# Designing a minibinder for the sporulation protein YqfC

The target is sporulation protein YqfC from an unclassified Candidatus Epulonipiscium, possibly a single domain of it: MKKRLTQSGLSNMFKNFTSSIDGVNEAIIGLPLITITGSEDIRIENFSSIVEYSQNIIRLKTKSGIVSIVGENLLAKSMNQEAIVIKGKISGVSLK

The starting design is a 90-residue minibinder: MSENFEKAKEIKEEIVDDPDIELDEEQANNLFNGILIALNPVPVIVNLEYDAEDLEIFVERLSKYLKEYGIKMKAKYLGDGKLQLLFMKE

In silico complex, binder last:
């Protein structure tokens, strides 16, 4: 039996939820910001340029290196100066 | 398949196999992709739709499984069944 399964334990856990992500940009300074919404869309911010673009690999230059997204049927759903949104089946991601 | 792909698959399978966690295919794939990215190590935000009734158990168990592979997790519940997770490799 876990000590923290009581009603007070549940309340404490929810307090921690409300405080946890406010500093996300500070934690990732100098890294690409990657956000996944649903099973299909990956949003990448803080990149300089696209180095390679195909259905199997998309590579983005960032201040920290090149982000390589490997997969199948990869497609940029949208792109502007701030972000690229990629859809497709992802099998690998690396930053080098 | 890469070593990180197999690790992410192992973690996802542990989560799916937990009898106290119920996930649909979309949720499991969302978590898998987030875990895969985090293992590289690239911080990642995962916006997950999740039933709030079992939220404490889900967050506790997910955090436990990720920690076994050196992934720190932070979570924020946004309301309306929307959970925001931050995965970071330690």
């Amino acid at each position: 039996m876990k000590k923290r399964l009581t009603q007070s334990g549940l309340s404490n856990m929810f307090k921690n939820f409300t405080s946890s992500i406010d500093g996300v940009n500070e934690a990732i300074i100098g890294l690409p910001l990657i956000t996944i919404t649903g099973s299909e869309d990956i949003r990448i911010e803080n990149f300089s340029s696209i180095v390679e673009y195909s259905q199997n690999i998309i590579r983005l230059k960032t201040k920290s290196g090149i982000v390589s997204i490997v997969g199948e049927n990869l497609l940029a759903k949208s792109m502007n100066q701030e972000a690229i949104v990629i859809k497709g089946k992802i099998s690998g991601v690396s930053l080098k | 398949m890469s070593e990180n792909f197999e690790k992410a698959k192992e973690i996802k399978e542990e989560i799916v196999d937990d009898p106290d966690i119920e996930l649909d295919e979309e949720q499991a794939n969302n978590l898998f992709n987030g875990i895969l990215i985090a293992l590289n190590p690239v911080p990642v935000i995962v916006n997950l739709e999740y039933d709030a009734e079992d939220l404490e158990i889900f967050v506790e168990r997910l955090s436990k499984y990720l920690k076994e592979y050196g992934i720190k997790m932070k979570a924020k519940y946004l309301g309306d069944g929307k959970l925001q997770l931050l995965f970071m490799k330690e």

The site combines target strands (Leu33 to Thr37 and Ile90 to Leu95) with a helical surface bearing Phe17 and Ile21. The binder's strand 1 pairs with the first target strand, its helix 2 lies against both, and its strand 2 meets the helical surface. Every structure and binding outcome described here is computed, not measured.

Each round mutates the running best and is compared with it. Mutated residues always belong to the binder.

## Helix 2 and the paired strands

Round 1 combines Met1→Pro and Gly34→Ala. Met1 makes no lasting target contact, while Gly34, in helix 2, grazes target Ile36. The variant ranks better and becomes the running best. Neither position changes its contacts, but the pose shifts and binder Asn30 gains a hydrogen bond to the backbone of target Gly38. Alanine may steady the helix, though neither mutation is tested alone.

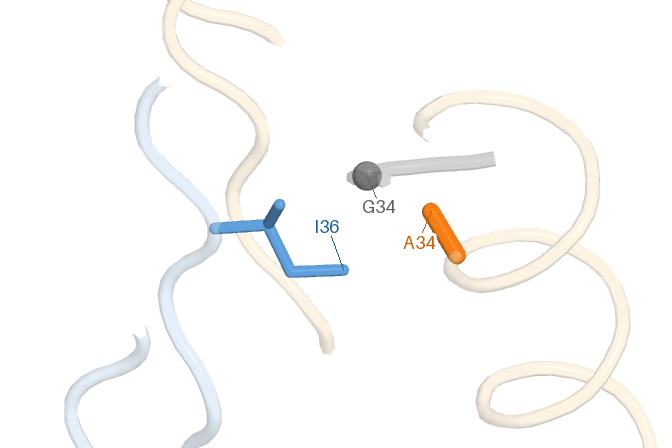
Gly34→Ala beside target Ile36, with the old side chain gray, the new one orange and target residues blue. The close-ups each come from a single predicted structure, whose polar contacts are dashed; the description keeps to bonds found in a majority of the models.

Round 2 pairs Glu26→Ser with Val44→Phe. Glu26, in helix 2, touches target Gly38 and hydrogen-bonds to target Ser39; Val44, in strand 1, rests against target Ile34. Predicted affinity decreases sharply, and no reliable binding arrangement emerges. A phenyl ring may crowd the strand pairing, or serine may be too short to replace glutamate.

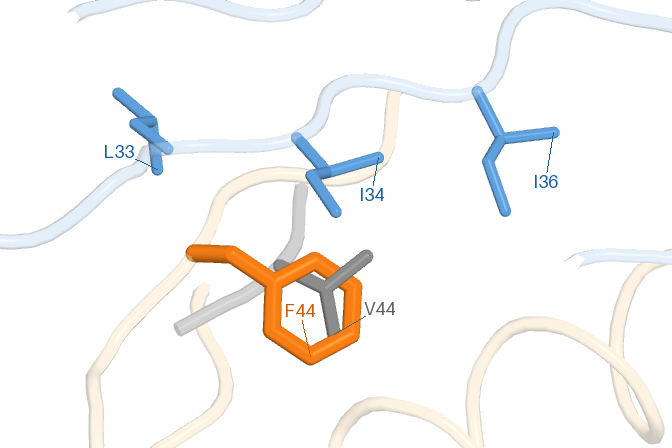
Val44→Phe near target Leu33, Ile34 and Ile36, with the variant laid onto the earlier design's pose.

Round 3 introduces Val42→Tyr and Ile45→Ser. The loop residue Val42 contacts target Pro32, Ile34 and Leu95. Ile45, in strand 1, covers target Leu33 and Thr35 while its backbone pairs with target Ile34 and Ile36. This variant scores far below the running best. In a shifted pose, tyrosine keeps valine's partners and hydrogen-bonds to the Pro32 backbone, while serine keeps the pairing but loses Leu33. Reduced hydrophobic cover is a plausible cause.

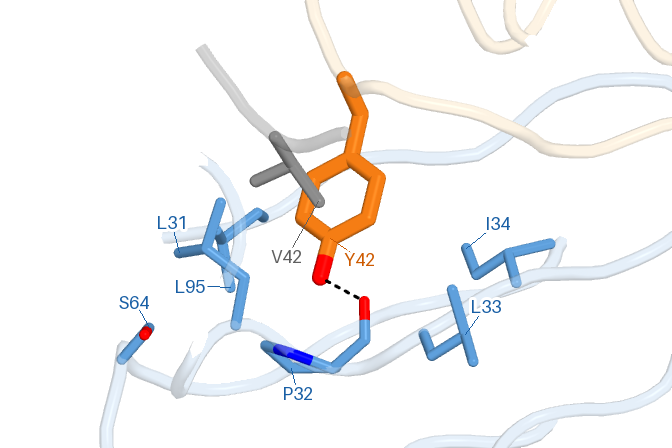
Val42→Tyr among target Leu31, Pro32, Leu33, Ile34, Ser64 and Leu95.

Round 4 tries Ile45→Thr at the same strand position, along with Gln84→Phe in strand 3, where glutamine touches target Ile21. The pair is predicted to be strongly deleterious. The pose moves, and Phe84 meets target Val24. Thr45 hydrogen-bonds to target Ile34 and Thr35 but gives up isoleucine's packing, suggesting that polar bonds are a poor substitute here.

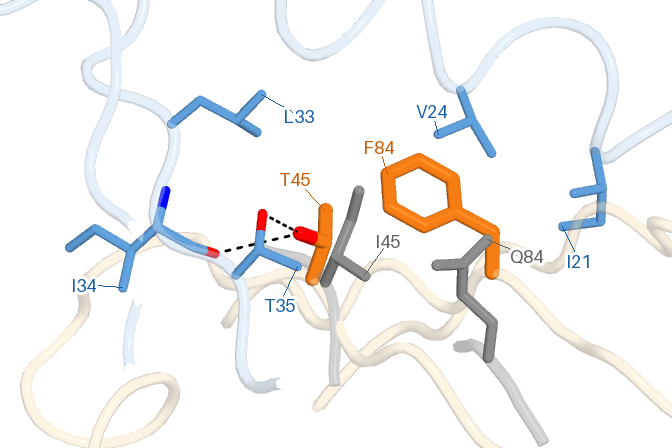
Ile45→Thr and Gln84→Phe with target Ile21, Val24, Leu33, Ile34 and Thr35.

In round 5 the mutations are Asn47→Asp and Lys76→Val. Asn47, in strand 1, pairs with the backbone of target Ile36 and hydrogen-bonds to target Thr37; Lys76, in strand 2, leans on target Ile21. The design ranks far worse, and its placement on the target becomes uncertain. Aspartate replaces the amide's hydrogen-bond donor with a charge, and valine has little reach, so either could be responsible.

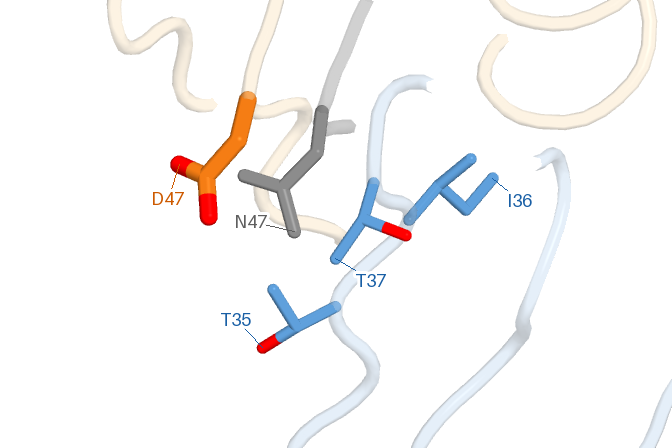
Asn47→Asp beside target Thr35, Ile36 and Thr37.

## Strand 2 and the face of helix 2

Round 6 makes Ile37→Val and Lys76→Thr. Ile37, in helix 2, touches target Ile34 and Val93, and Lys76 touches target Ile21. Together they are predicted to be neutral and are not kept. Val37 retains only Val93, and Thr76 just brushes target Phe14. A new contact between binder Met88 and target Ile28 may offset the losses.

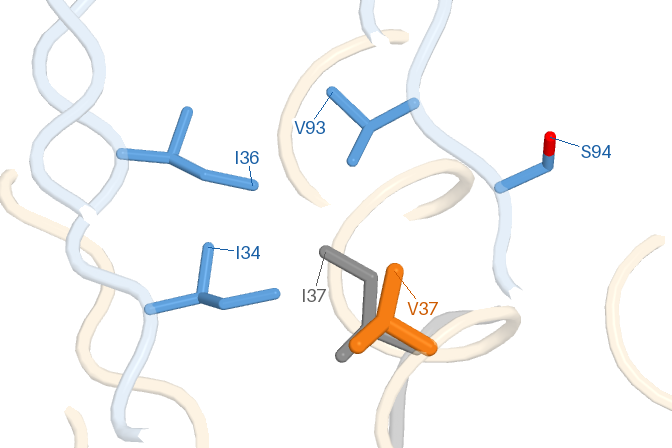
Ile37→Val with target Ile34, Ile36, Val93 and Ser94.

Round 7 repeats Ile37→Val, now with Lys76→Arg, starting from the same contacts. Predicted affinity increases, and both mutations are carried forward. Arg76 lies against target Phe17, binder Asn33 gains a hydrogen bond to the backbone of target Val93, and binder Tyr77 reaches target Phe14. Only position 76 differs from round 6, so arginine outperforms threonine, probably because its long side chain can cover the aromatic ring.

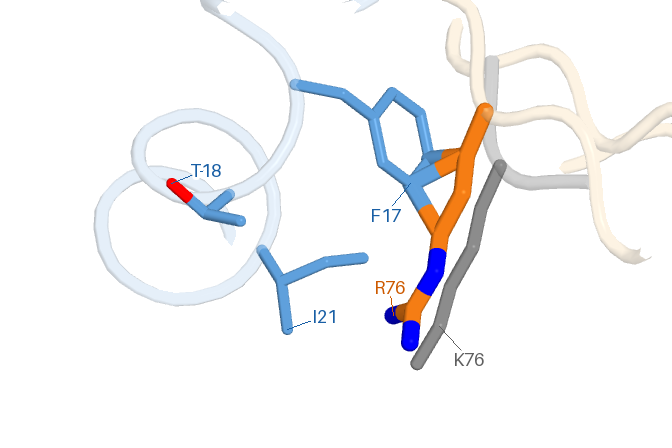
Lys76→Arg beside target Phe17, Thr18 and Ile21.

Round 8 alters helix 2 with Asn30→Gln and Asn33→Tyr. Asn30 touches target Ile36 and bonds to the backbone of target Gly38; Asn33 touches target Gly92 and bonds to the backbone of target Val93. The result scores well below the running best. Both hydrogen bonds disappear, although Gln30 keeps its packing and Tyr33 bonds to the backbone of target Ile90 instead. The ring may be too long for asparagine's niche.

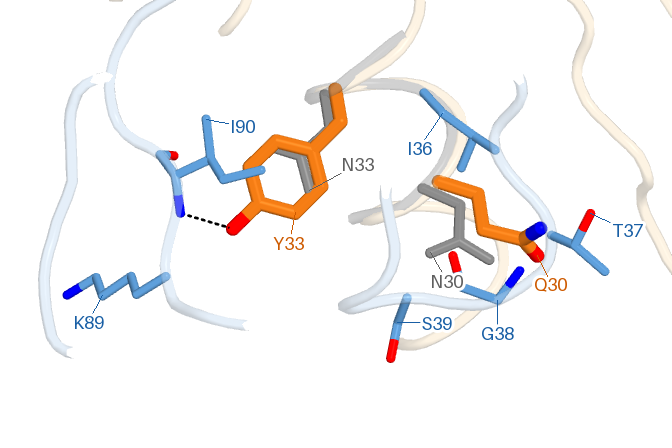
Asn30→Gln and Asn33→Tyr near target Ile36 to Ser39, Lys89 and Ile90, with the old binder laid onto the new pose.

## Strand 1 and helix 3

Round 9 joins Ile45→Phe to Glu56→Leu. Ile45 still covers target Leu33 and Thr35, while Glu56, in helix 3, skims target Leu5. The combination is predicted to be very harmful. Phe45 additionally reaches target Ile21 and Val24, and Leu56 finds target Met13. However, binder Pro43 loses its backbone bond to target Ile34, and binder Asn33 its bond to target Val93. Extra bulk may disturb the fit along the strands.

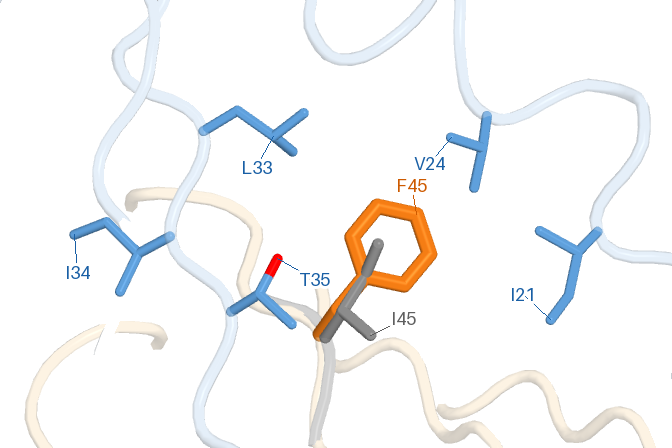
Ile45→Phe among target Ile21, Val24, Leu33, Ile34 and Thr35.

Round 10 tests Asn47→Tyr and Leu55→Lys. Asn47 bonds to target Ile36 and Thr37, and Leu55, in helix 3, sits against target Leu10. Predicted affinity decreases steeply, leaving no dependable model of the complex. Losing the small amide and placing a charge against leucine are both plausible causes.

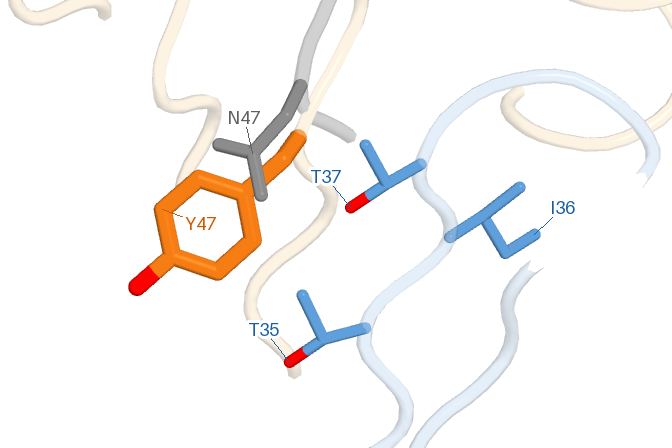
Asn47→Tyr near target Thr35, Ile36 and Thr37, with the variant laid onto the earlier design's pose.

Round 11 brings together Val44→Phe and Leu55→Ile. Val44 now only lightly touches target Leu33, Ile34 and Ile36, while Leu55 meets target Leu10. The variant ranks far worse, again without a trustworthy pose. Phe44 is shared with round 2 and the accompanying mutation here is conservative, which suggests that the ring lacks room.

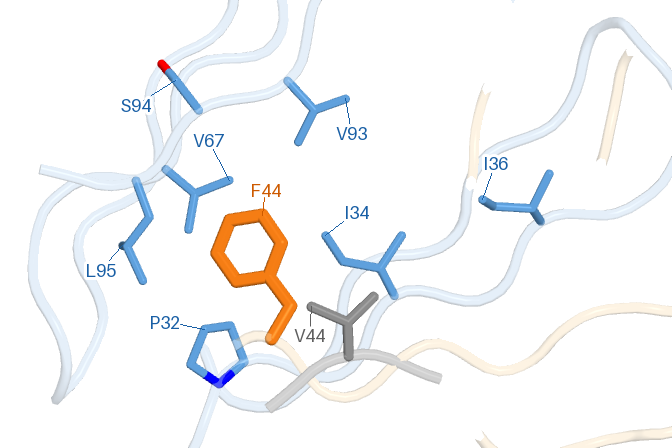
Val44→Phe amid target Pro32, Ile34, Ile36, Val67 and Val93 to Leu95.

Round 12 applies Leu36→Gln and Glu56→Lys. Leu36, in helix 2, contacts target Ser94, and Glu56 grazes target Leu5. The changes are predicted to be harmless, but the running best stays. Gln36 hydrogen-bonds to the backbone of target Val93, while Lys56 has no persistent partner. Both positions seem tolerant, as fits their modest contacts.

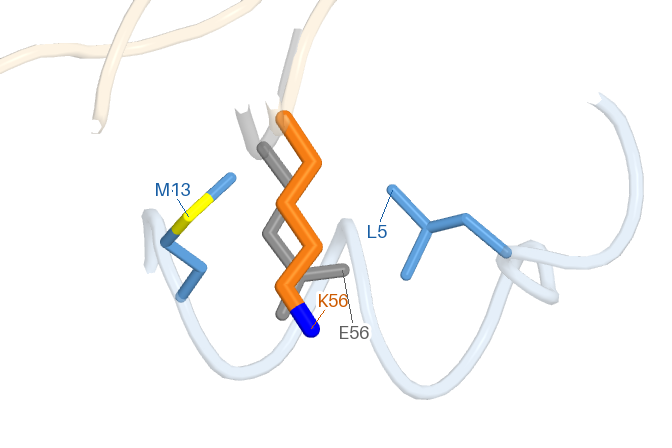
Glu56→Lys near target Leu5 and Met13.

## Around the target's Gly38 loop, Val93 and Phe17

Round 13 makes a single mutation, Asn30→Pro, where asparagine touches target Ile36 and bonds to the backbone of target Gly38. It is predicted to be beneficial and joins the running best. Pro30 rests against Gly38. Binder Asn29 replaces binder Glu26 in hydrogen-bonding to target Ser39, and binder Asn47 extends its backbone pairing to Gly38. Proline often disrupts helices, but here its compact ring may let neighboring residues settle more favorably.

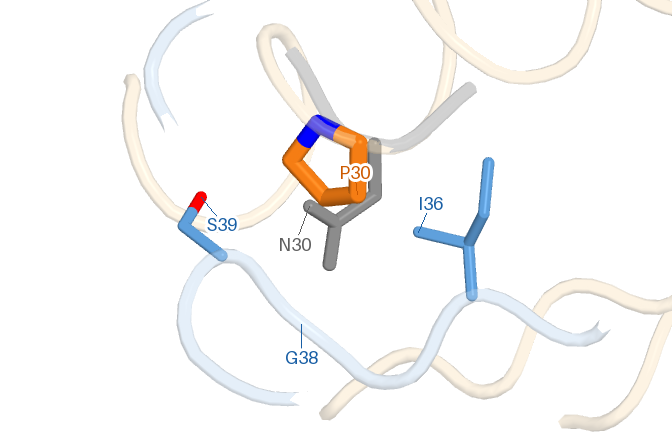
Asn30→Pro beside target Ile36, Gly38 and Ser39.

Round 14 examines Arg76→Met alone, at the contact with target Phe17. Predicted affinity is essentially unchanged, and arginine is retained. Methionine lies against the same ring, implying that reach and packing matter more here than positive charge.

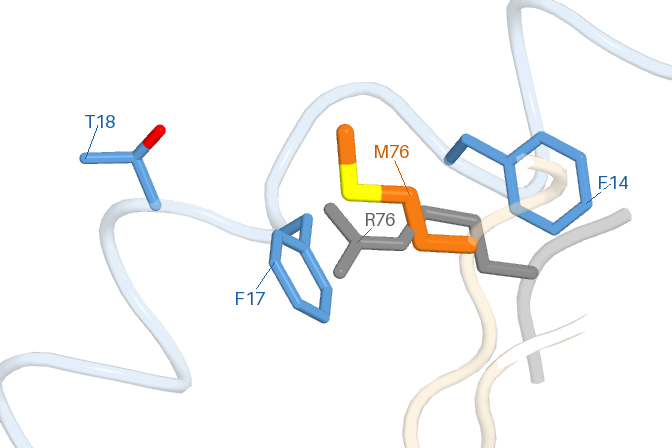
Arg76→Met with target Phe14, Phe17 and Thr18.

Round 15 couples Asn33→Tyr with Pro41→Gln. Asn33 contacts target Gly92 and Val93, and the loop residue Pro41 brushes target Leu31. The design scores far below the running best. The pose shifts, Gln41 finds no stable partner, and binder Asn29 loses its bonds to target Ser39 and Ser91. Tyr33 again trades Val93 for target Ile90, strengthening the suspicion raised in round 8.

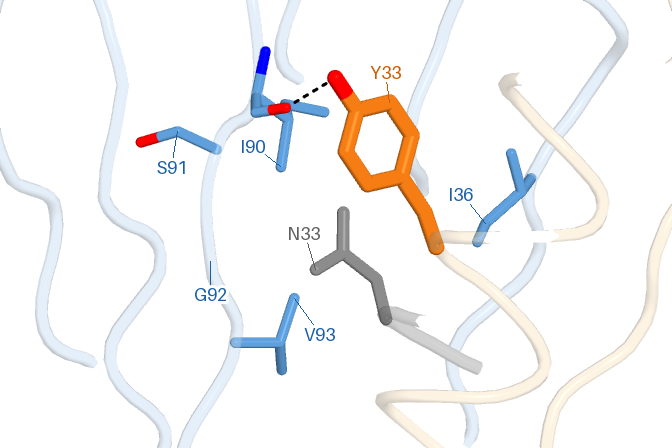
Asn33→Tyr with target Ile36 and Ile90 to Val93.

Round 16 consists of Pro41→Phe and Asn47→Thr. Pro41 skims target Leu31, while Asn47 pairs with target Ile36 and Gly38 and hydrogen-bonds to target Thr37. These mutations are predicted to be highly deleterious. Phe41 adds no contact, and Thr47 preserves the pairing but not the Thr37 bond. That loss may matter, as may removing proline's restraint on the loop.

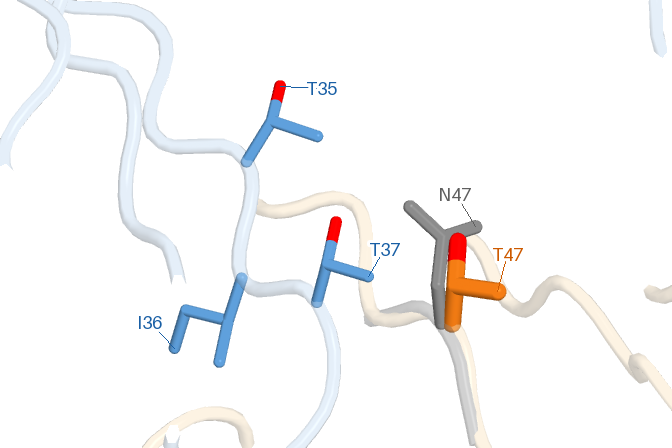
Asn47→Thr beside target Thr35, Ile36 and Thr37.

Round 17 introduces Pro30→Tyr and Lys74→Glu. Pro30 touches target Gly38, and Lys74, in strand 2, lies along target Phe17 and Ser20. The variant ranks much worse. Both replacements keep those partners, with Tyr30 adding target Ser39 and Glu74 adding target Asn16. Yet binder Asn29 and Asn33 lose their hydrogen bonds to the target, perhaps because tyrosine displaces helix 2. The charge reversal may also contribute.

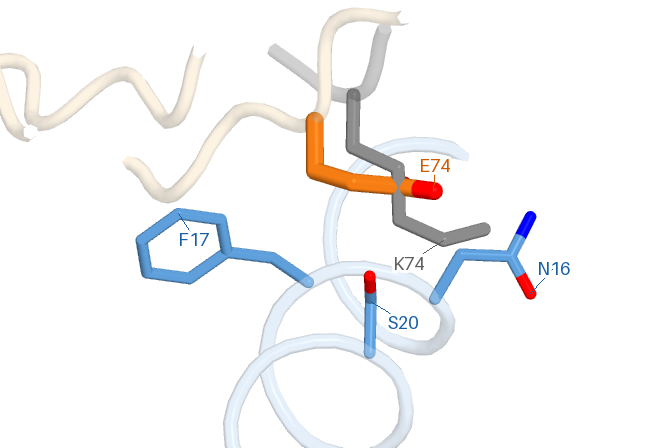
Lys74→Glu near target Asn16, Phe17 and Ser20.

Round 18 combines Asn33→Asp and Asn47→Leu, replacing the amides that bond to target Val93 and Thr37, respectively. Predicted affinity decreases greatly. In a shifted pose, Asp33 only grazes target Ile36 and Ile90, while Leu47 keeps the backbone pairing and leans on target Thr35. Neither side chain can donate a hydrogen bond as asparagine does, which probably explains the decline.

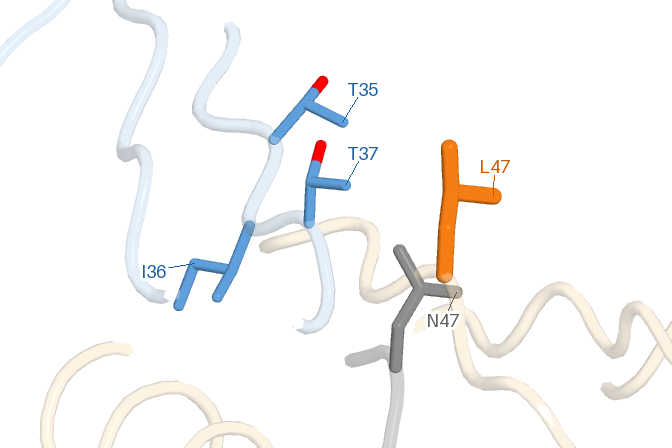
Asn47→Leu with target Thr35, Ile36 and Thr37.

## What the target wants from a binder

The best design overall comes from round 13 and carries Met1→Pro, Asn30→Pro, Gly34→Ala, Ile37→Val and Lys76→Arg. It ranks far better than the start, and its interface is predicted with confidence.

Its sequence is: PSENFEKAKEIKEEIVDDPDIELDEEQANPLFNAILVALNPVPVIVNLEYDAEDLEIFVERLSKYLKEYGIKMKARYLGDGKLQLLFMKE

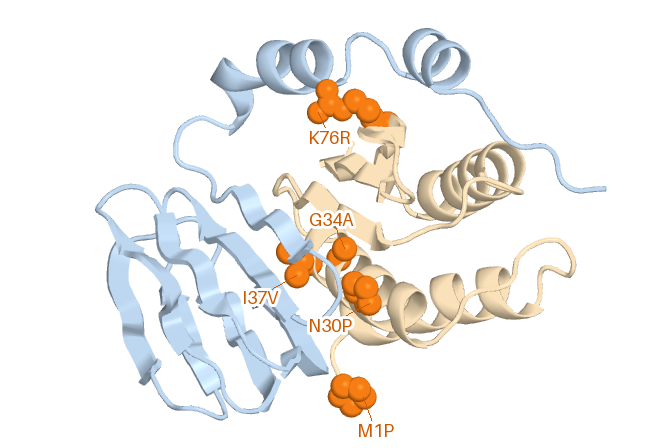
The whole final complex, with the target pale blue, the binder pale orange and side chains that differ from the start as orange spheres.

The predictions favor backbone pairing from binder Pro43, Ile45 and Asn47 to target Ile34, Ile36 and Gly38. Along this strand they prefer compact valine at 44, hydrophobic isoleucine at 45 to cover target Leu33 and Thr35, and asparagine at 47 to bond with target Thr37.

In helix 2, the models favor proline at 30 against target Gly38, flanked by Asn29 bonding to target Ser39 and Ser91 and Asn33 bonding to target Val93. Target Phe17 is well served by a long side chain at binder position 76, either arginine or methionine. Binder Leu55 supplies a hydrophobic contact with target Leu10, while binder positions 36 and 56 appear more permissive.

The predictions argue against aromatic rings at binder positions 30, 33, 44, 45 and 47, small polar residues at 45, and losing the amide at 33 or 47. These warnings come from paired mutations, so they are firmest where the pattern recurs. Added contacts are not enough: the favored designs preserve the strand pairing and the hydrogen bonds around it.